A binder for this site on the UPF0235 protein azo3464 faced a mixed chemical problem. Aromatic and aliphatic side chains, which favor burial, lay close to charged and polar groups and a strand backbone, which need hydrogen-bonding partners once water is displaced. Changes to a nanobody were tried in turn, each on the best design so far, termed the parent sequence. All structures and binding outcomes described here were computed, and none was measured.

Target sequence: MADWVREAADGSLTLTLHIQPGARQTGFAGLHGEAMKIRLAAPPVDGKANAALCAFLADFCEVPKSAVTLVSGETSRAKRVRVETKTPGLAGRLRALG

Starting nanobody: EVQLQASGGGLVQAGGSLRLSCAASGRIFGYFAMAWFRQAPGKEREFVTAINRNGDSTSYTDSVKGRFTISRDNAKNTVYLEMNSLKPEDTAVYYCATPLGPGPVEELREDDFKYWGQGTQVTVSS

In silico complex, binder last:
């Protein structure tokens, strides 16, 4: 079972993602191996794609952008992102997408 | 998983009206844009209309502008399509779909959508 959502004891989540920039629409695109694939409507330029990714996740998770940080994969399609959240049930909501 | 169910189709005379509904399961409905597509017999599925997550931005294919209205009620996890002044050319199976993202709604194509509902048949007789 792919577990792209990992919960930490402090309530933060770490998401394992596979990113497809240059898409016409931003959205979740289902599991890709052990990662969740996300299409981004952003050019395949690291700064713009990473900013679009964090903004999308902050909006979906209902947290400020500052609560979403790129942990690894700044220049890679394979990324890990941390979401700091106090929202119970968010991990389940994310897992329901894949 | 995301599940979408379109309903409200039927047989109607040209010039008539129908209201379609698309109900979604789960709490994630209100975070995503939603769209209606249709497929006439022997034709490719085509975009009809879309609405963003908040309902404040919509887009329509030219052939339905002024006749169809999309709306959403996020408290009920439902998107509606009001179809007025129906023409025989509107005969199709109508599908709802989501790109699993918030929008924008102006650049929507079939391959932007991951999750699709089962369709509802609309038949407009002359």
């Amino acid at each position: 079972m792919a577990d792209w959502v990992r919960e930490a004891a402090d309530g933060s989540l770490t998401l394992t993602l596979h990113i497809q920039p240059g898409a016409r629409q931003t959205g979740f695109a289902g599991l890709h191996g052990e990662a969740m694939k996300i299409r981004l409507a952003a050019p395949p330029v690291d700064g713009k794609a990473n900013a679009a990714l964090c903004a999308f996740l902050a909006d979906f998770c209902e947290v400020p952008k500052s609560a979403v940080t790129l942990v690894s994969g700044e220049t890679s399609r394979a990324k890990r992102v941390r979401v700091e959240t106090k929202t119970p049930g968010l991990a389940g909501r994310l897992r329901a997408l894949g | 998983e995301v599940q979408l169910q379109a309903s409200g189709g039927g047989l109607v005379q040209a010039g008539g009206s129908l209201r379609l509904s698309c109900a979604a399961s789960g709490r994630i409905f209100g975070y995503f844009a939603m769209a209606w597509f249709r497929q006439a017999p022997g034709k490719e599925r085509e975009f009809v209309t879309a609405i963003n997550r908040n309902g404040d931005s919509t887009s329509y294919t030219d052939s339905v502008k002024g006749r169809f209205t999309i709306s959403r009620d996020n408290a009920k996890n439902t998107v509606y399509l009001e179809m007025n002044s129906l023409k025989p050319e509107d005969t199709a199976v109508y599908y709802c779909a989501t790109p699993l993202g918030p929008g924008p709604v102006e650049e929507l194509r079939e391959d932007d959508f991951k999750y699709w509902g089962q369709g509802t048949q609309v038949t407009v007789s002359s």

Residues were numbered sequentially along each chain, without an antibody numbering scheme. On the target, helices supplied F56, D59, F60, R93, A96 and L97, strands supplied T26 to A29 and R39, and a loop carried R24 and Q25.

The first trial made the change Y31F in CDR1, where the tyrosine lay against target F60, E62 and R93 and hydrogen-bonded to R93. Predicted binding was improved, and the change was kept. The phenylalanine rested against target F56, D59 and F60, suggesting that losing the hydroxyl let the ring settle among aromatic neighbors.

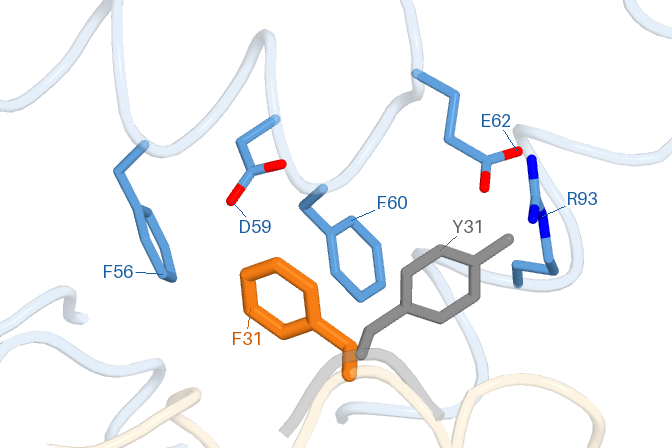
Y31F with target F56, D59, F60, E62 and R93, showing the old side chain in gray, the new one in orange and target residues in blue. Only one of the repeated predictions is pictured each time, with dashes for its possible hydrogen bonds; the text follows the consensus of the predictions, so the two can differ.

In CDR3, P102I replaced a proline that only grazed target T26 and F56. Computed binding went up, and this variant became the parent sequence. The isoleucine contacted F56 and formed a main-chain hydrogen bond with T26, while binder G103 gained a backbone bond to target Q25. Unlike proline, isoleucine has an amide hydrogen to donate, which probably helped the loop pair with the strand.

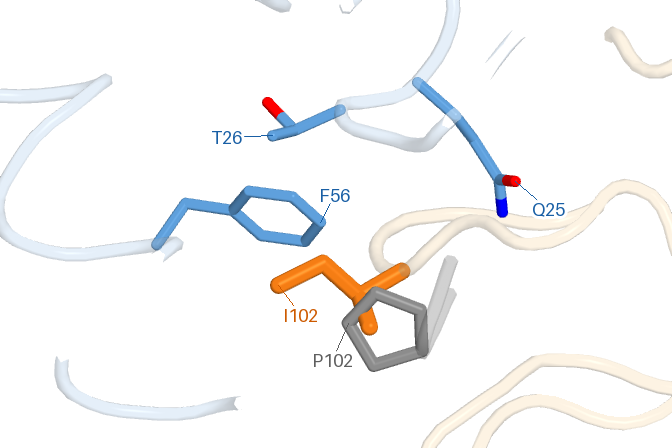
P102I beside target Q25, T26 and F56.

The next trial, I102E+K114G, altered that isoleucine together with a CDR3 lysine lying against target A29, near the like charge of R39. The pair ranked far worse and was discarded. No reliable binding pose emerged. A charge beside target F56 or the loss of the lysine side chain could have been responsible.

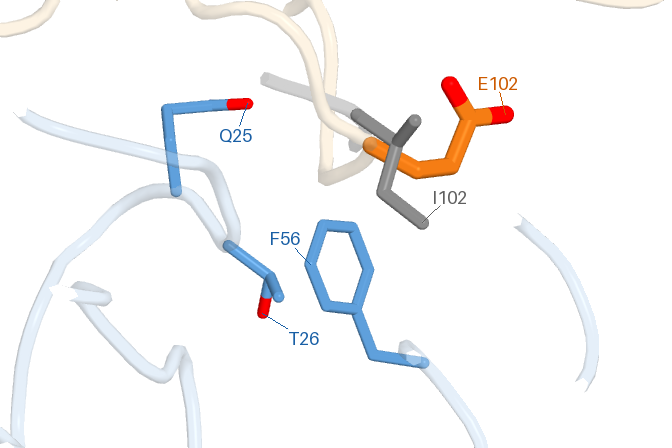
I102E, from I102E+K114G, with target Q25, T26 and F56.

G103K+R109L changed the CDR3 glycine whose backbone bonded to target Q25 and an arginine that leaned on target R24 despite their shared charge. Predicted binding was greatly reduced, and the nanobody could not be placed with confidence. The loop may have needed glycine's conformational freedom, but the two effects could not be separated.

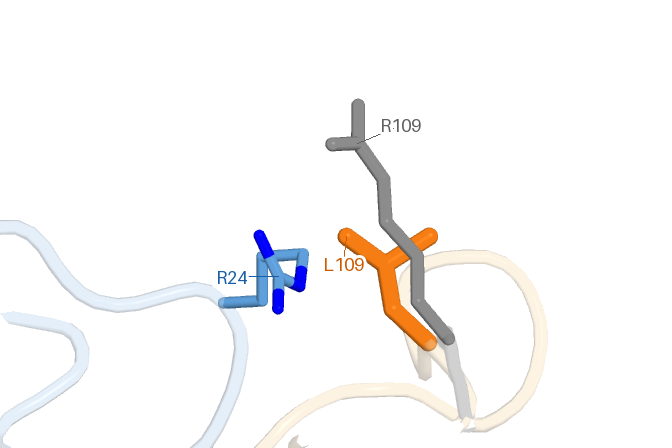
R109L near target R24, with the variant laid onto the earlier design's pose.

P99M replaced a CDR3 proline whose backbone hydrogen-bonded to target R39. This was predicted to be strongly deleterious, and the position of the nanobody became uncertain. Since methionine has the same backbone carbonyl, the likelier cause was its extra length or the loss of the ring that constrained the loop.

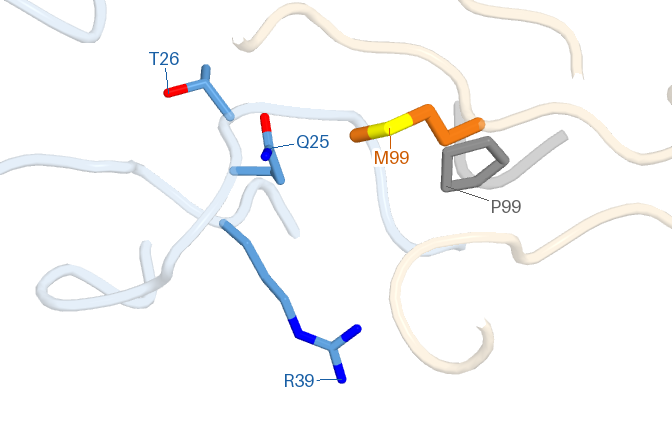
P99M among target Q25, T26 and R39.

L100K+G103K introduced lysines at the CDR3 leucine, which touched target F28 and paired with its backbone, and at the glycine bonded to target Q25. The variant came out far behind in the prediction, without a dependable pose. Added positive charge near the target's arginines may have been unfavorable. G103K was common to this trial and G103K+R109L, but was never tested alone.

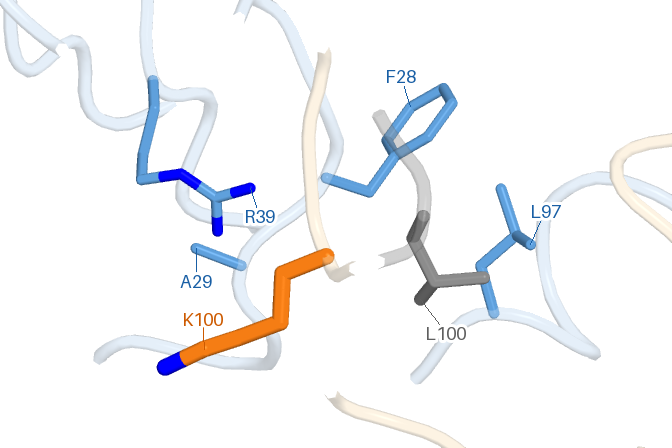
L100K with target F28, A29, R39 and L97, the variant being laid onto the earlier design's pose.

In CDR1, A33T enlarged an alanine that scarcely reached target Q25. It ranked better and was carried forward. Threonine both touched and hydrogen-bonded to Q25, and binder P99 and the I102 backbone also engaged that glutamine, although binder L100 lost its packing with target F28. A small hydroxyl-bearing side chain apparently suited the glutamine's amide.

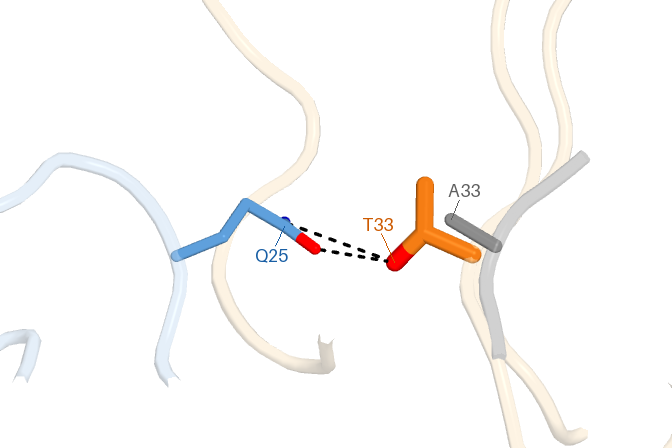
A33T next to target Q25.

R53E reversed the charge of the CDR2 arginine that formed a salt bridge with target D59. Computed binding went down. The glutamate found no lasting partner, consistent with the loss of an attraction to the aspartate.

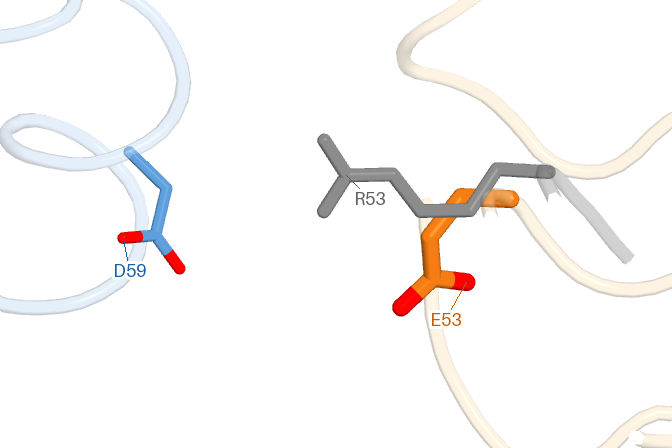
R53E near target D59.

I102L exchanged the isoleucine, which touched target F56 and made backbone bonds to Q25 and T26, for its isomer. Predicted binding was reduced. Leucine retained the F56 and T26 contacts but lost the bond to Q25, and binder T33 and P99 also disengaged from that glutamine. Side-chain shape therefore seemed to influence how the neighboring loops sat.

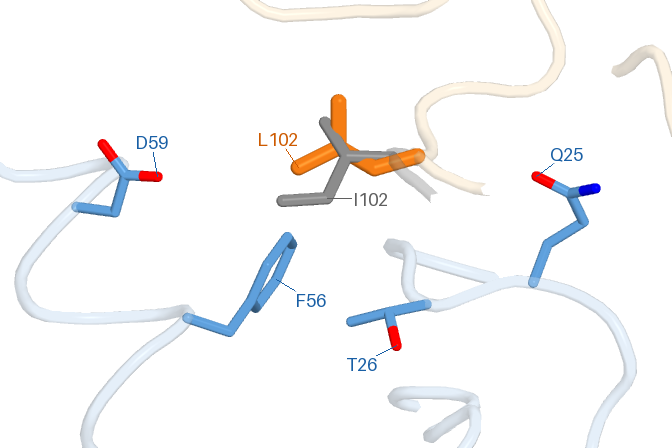
I102L with target Q25, T26, F56 and D59.

I102E was then tried alone, replacing the same isoleucine beside target Q25, T26 and F56. It ranked far worse. Glutamate preserved the backbone bonds but gave up the contact with F56, implying that the position needed a nonpolar side chain as well. This change might by itself have accounted for the result of I102E+K114G.

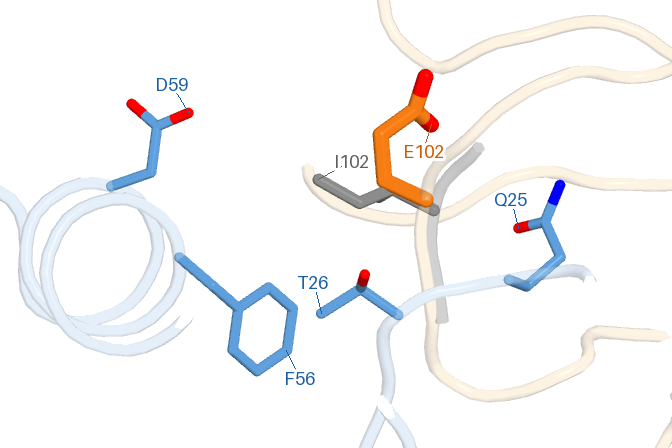
I102E alone, with target Q25, T26, F56 and D59.

D112E lengthened a CDR3 aspartate that lay against target R24, formed a salt bridge with it and made a backbone bond to R39. Predicted binding was essentially unchanged, and the parent sequence stood. Glutamate still touched R24, but both polar interactions disappeared, as did the salt bridge from binder D111. Binder L108 replaced R109 against R24, perhaps compensating by relieving repulsion.

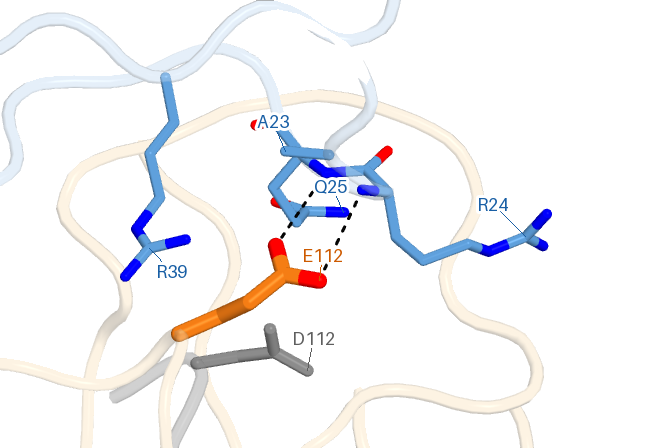
D112E with target A23, R24, Q25 and R39.

D112A removed the carboxylate that paired with target R24 altogether. This was predicted to be about neutral and was not adopted. Alanine only brushed target R39, and binder L108 again took the place of R109. The salt bridge from position 112 appeared dispensable, possibly because it was exposed to water.

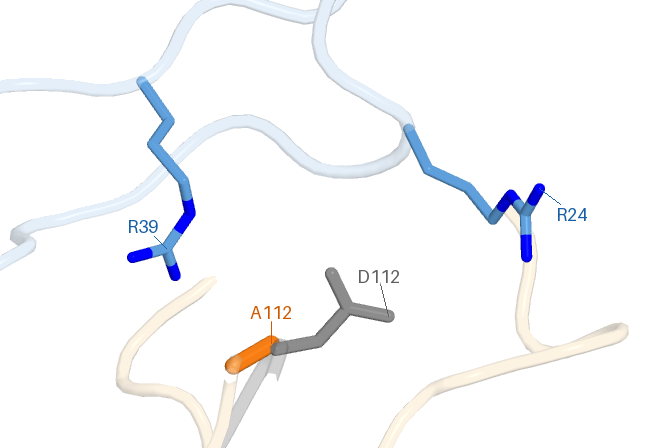
D112A near target R24 and R39.

G30S+K114L combined a change at a CDR1 glycine that had no persistent target contact with one at the CDR3 lysine, by then only skimming target A29. The variant came out ahead in the prediction and became the parent sequence. Serine remained unengaged, whereas leucine lay against target A29 and R39. Binder I28 regained contact with target L97, and binder Y115 lost its bond to the L97 backbone. An uncharged side chain beside R39 was a plausible source of the gain, though neither change was isolated.

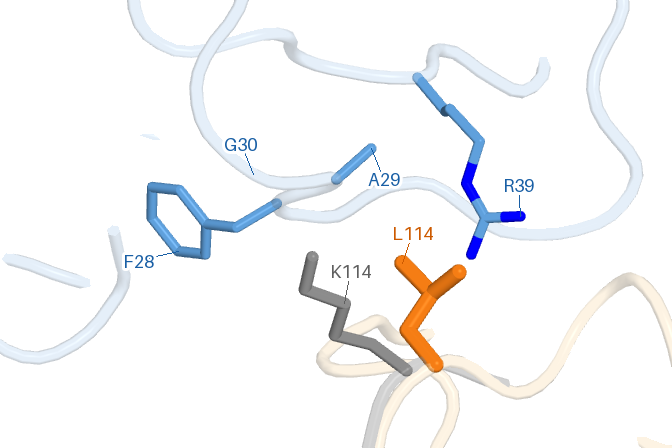
K114L, from G30S+K114L, with target F28, A29, G30 and R39.

R53W put a bulky aromatic ring in place of the arginine paired with target D59. Computed binding went down sharply. Tryptophan made no stable contact, so the salt bridge was lost without replacement, although the contacts did not explain why the penalty exceeded that of glutamate.

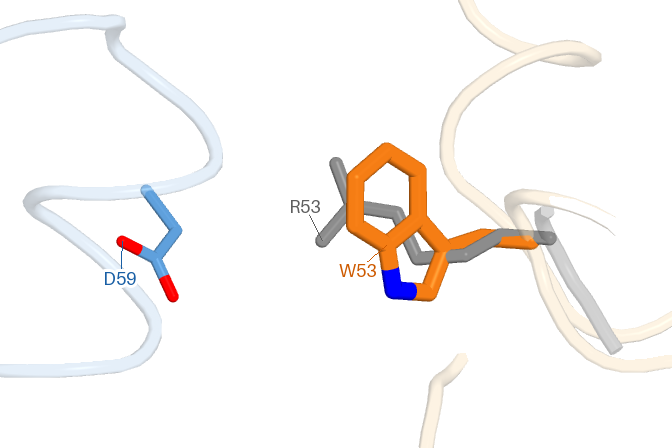
R53W near target D59.

I102L+D112T changed both the isoleucine beside target Q25, T26 and F56 and the aspartate that engaged R24 and R39. Predicted binding was greatly reduced. Leucine again lost the Q25 bond, threonine hardly reached R39, and binder F32 parted from target L97. New contacts from binder R27 to target D59 and E62 evidently did not compensate. Leucine probably contributed, given its earlier result, but the threonine's share was unknown.

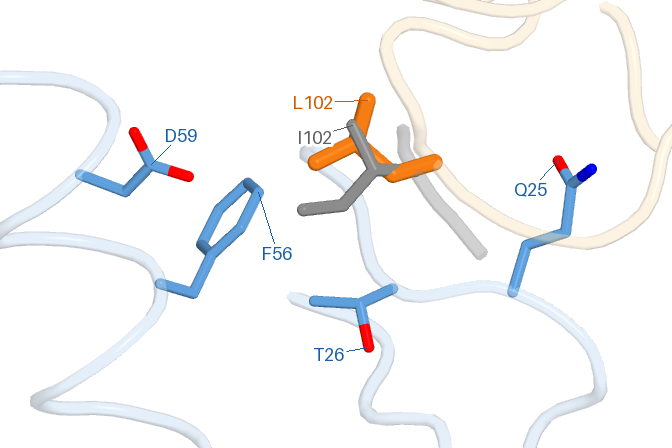
I102L, from I102L+D112T, with target Q25, T26, F56 and D59.

R53T substituted a short, neutral residue for the arginine bridging to target D59. The change was predicted to be deleterious. Like glutamate and tryptophan, threonine failed to engage the target, which pointed to the lost salt bridge as the shared cause.

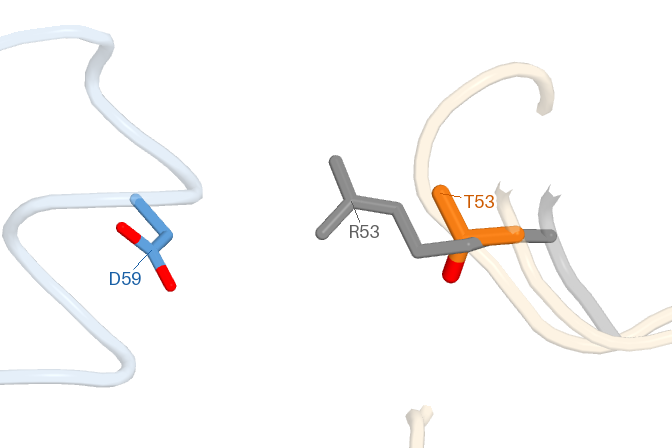
R53T near target D59.

T33G removed the side chain that touched and hydrogen-bonded to target Q25. It ranked worse. Glycine held no contact, and binder P99 and L114 slipped from target Q25 and R39, respectively, although binder R27 gained a salt bridge to target E62. Together with the earlier alanine, this suggested that threonine helped to seat the glutamine.

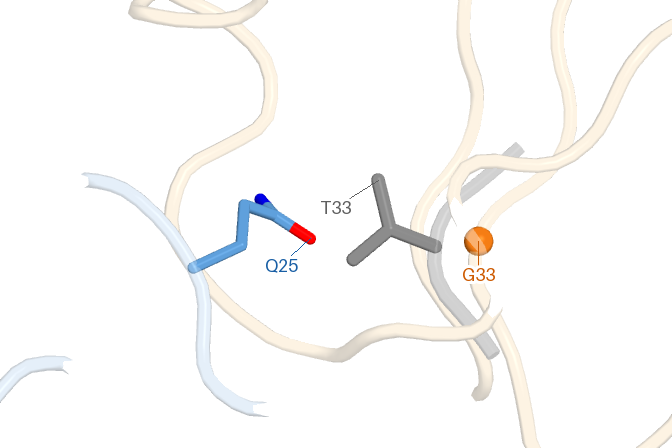
T33G next to target Q25.

The best design overall carried G30S+Y31F+A33T+P102I+K114L. It ranked far better than the starting nanobody, and its interface was predicted with confidence.

Final nanobody: EVQLQASGGGLVQAGGSLRLSCAASGRIFSFFTMAWFRQAPGKEREFVTAINRNGDSTSYTDSVKGRFTISRDNAKNTVYLEMNSLKPEDTAVYYCATPLGIGPVEELREDDFLYWGQGTQVTVSS

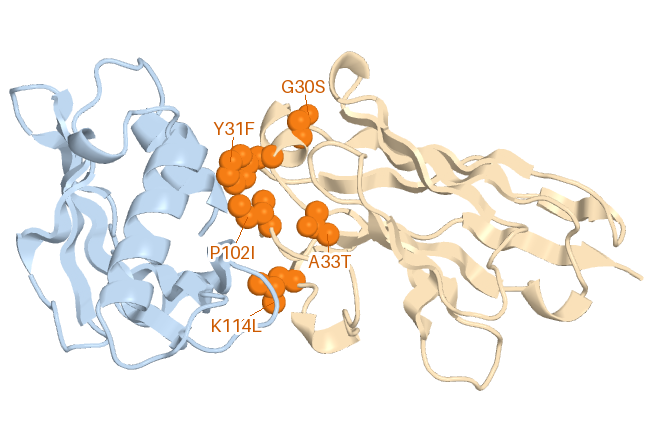
The final complex, with the target in pale blue, the binder in pale orange and side chains that differ from the start as orange spheres.

The predictions favored a binder that covered target F28, F56, F60 and L97 with nonpolar side chains, supplied by I28, F31, F32 and I102. Phenylalanine was preferred to tyrosine at 31, and isoleucine to proline, leucine or glutamate at 102. The backbones of binder L100 and I102 paired with target F28 and T26, while threonine at 33 and the backbone from 102 to 104 held target Q25. Arginine was favored at 53, opposite target D59. Leucine at 114, introduced together with serine at 30, appeared to suit target A29 and R39.

Binder D111 and D112 paired with target R24, but position 112 tolerated glutamate or alanine. The predictions argued against a negative charge at 102, removing the side chain at 33, and replacing R53 or P99. With less certainty, because these changes were made only in pairs, they also disfavored lysine at 100 or 103.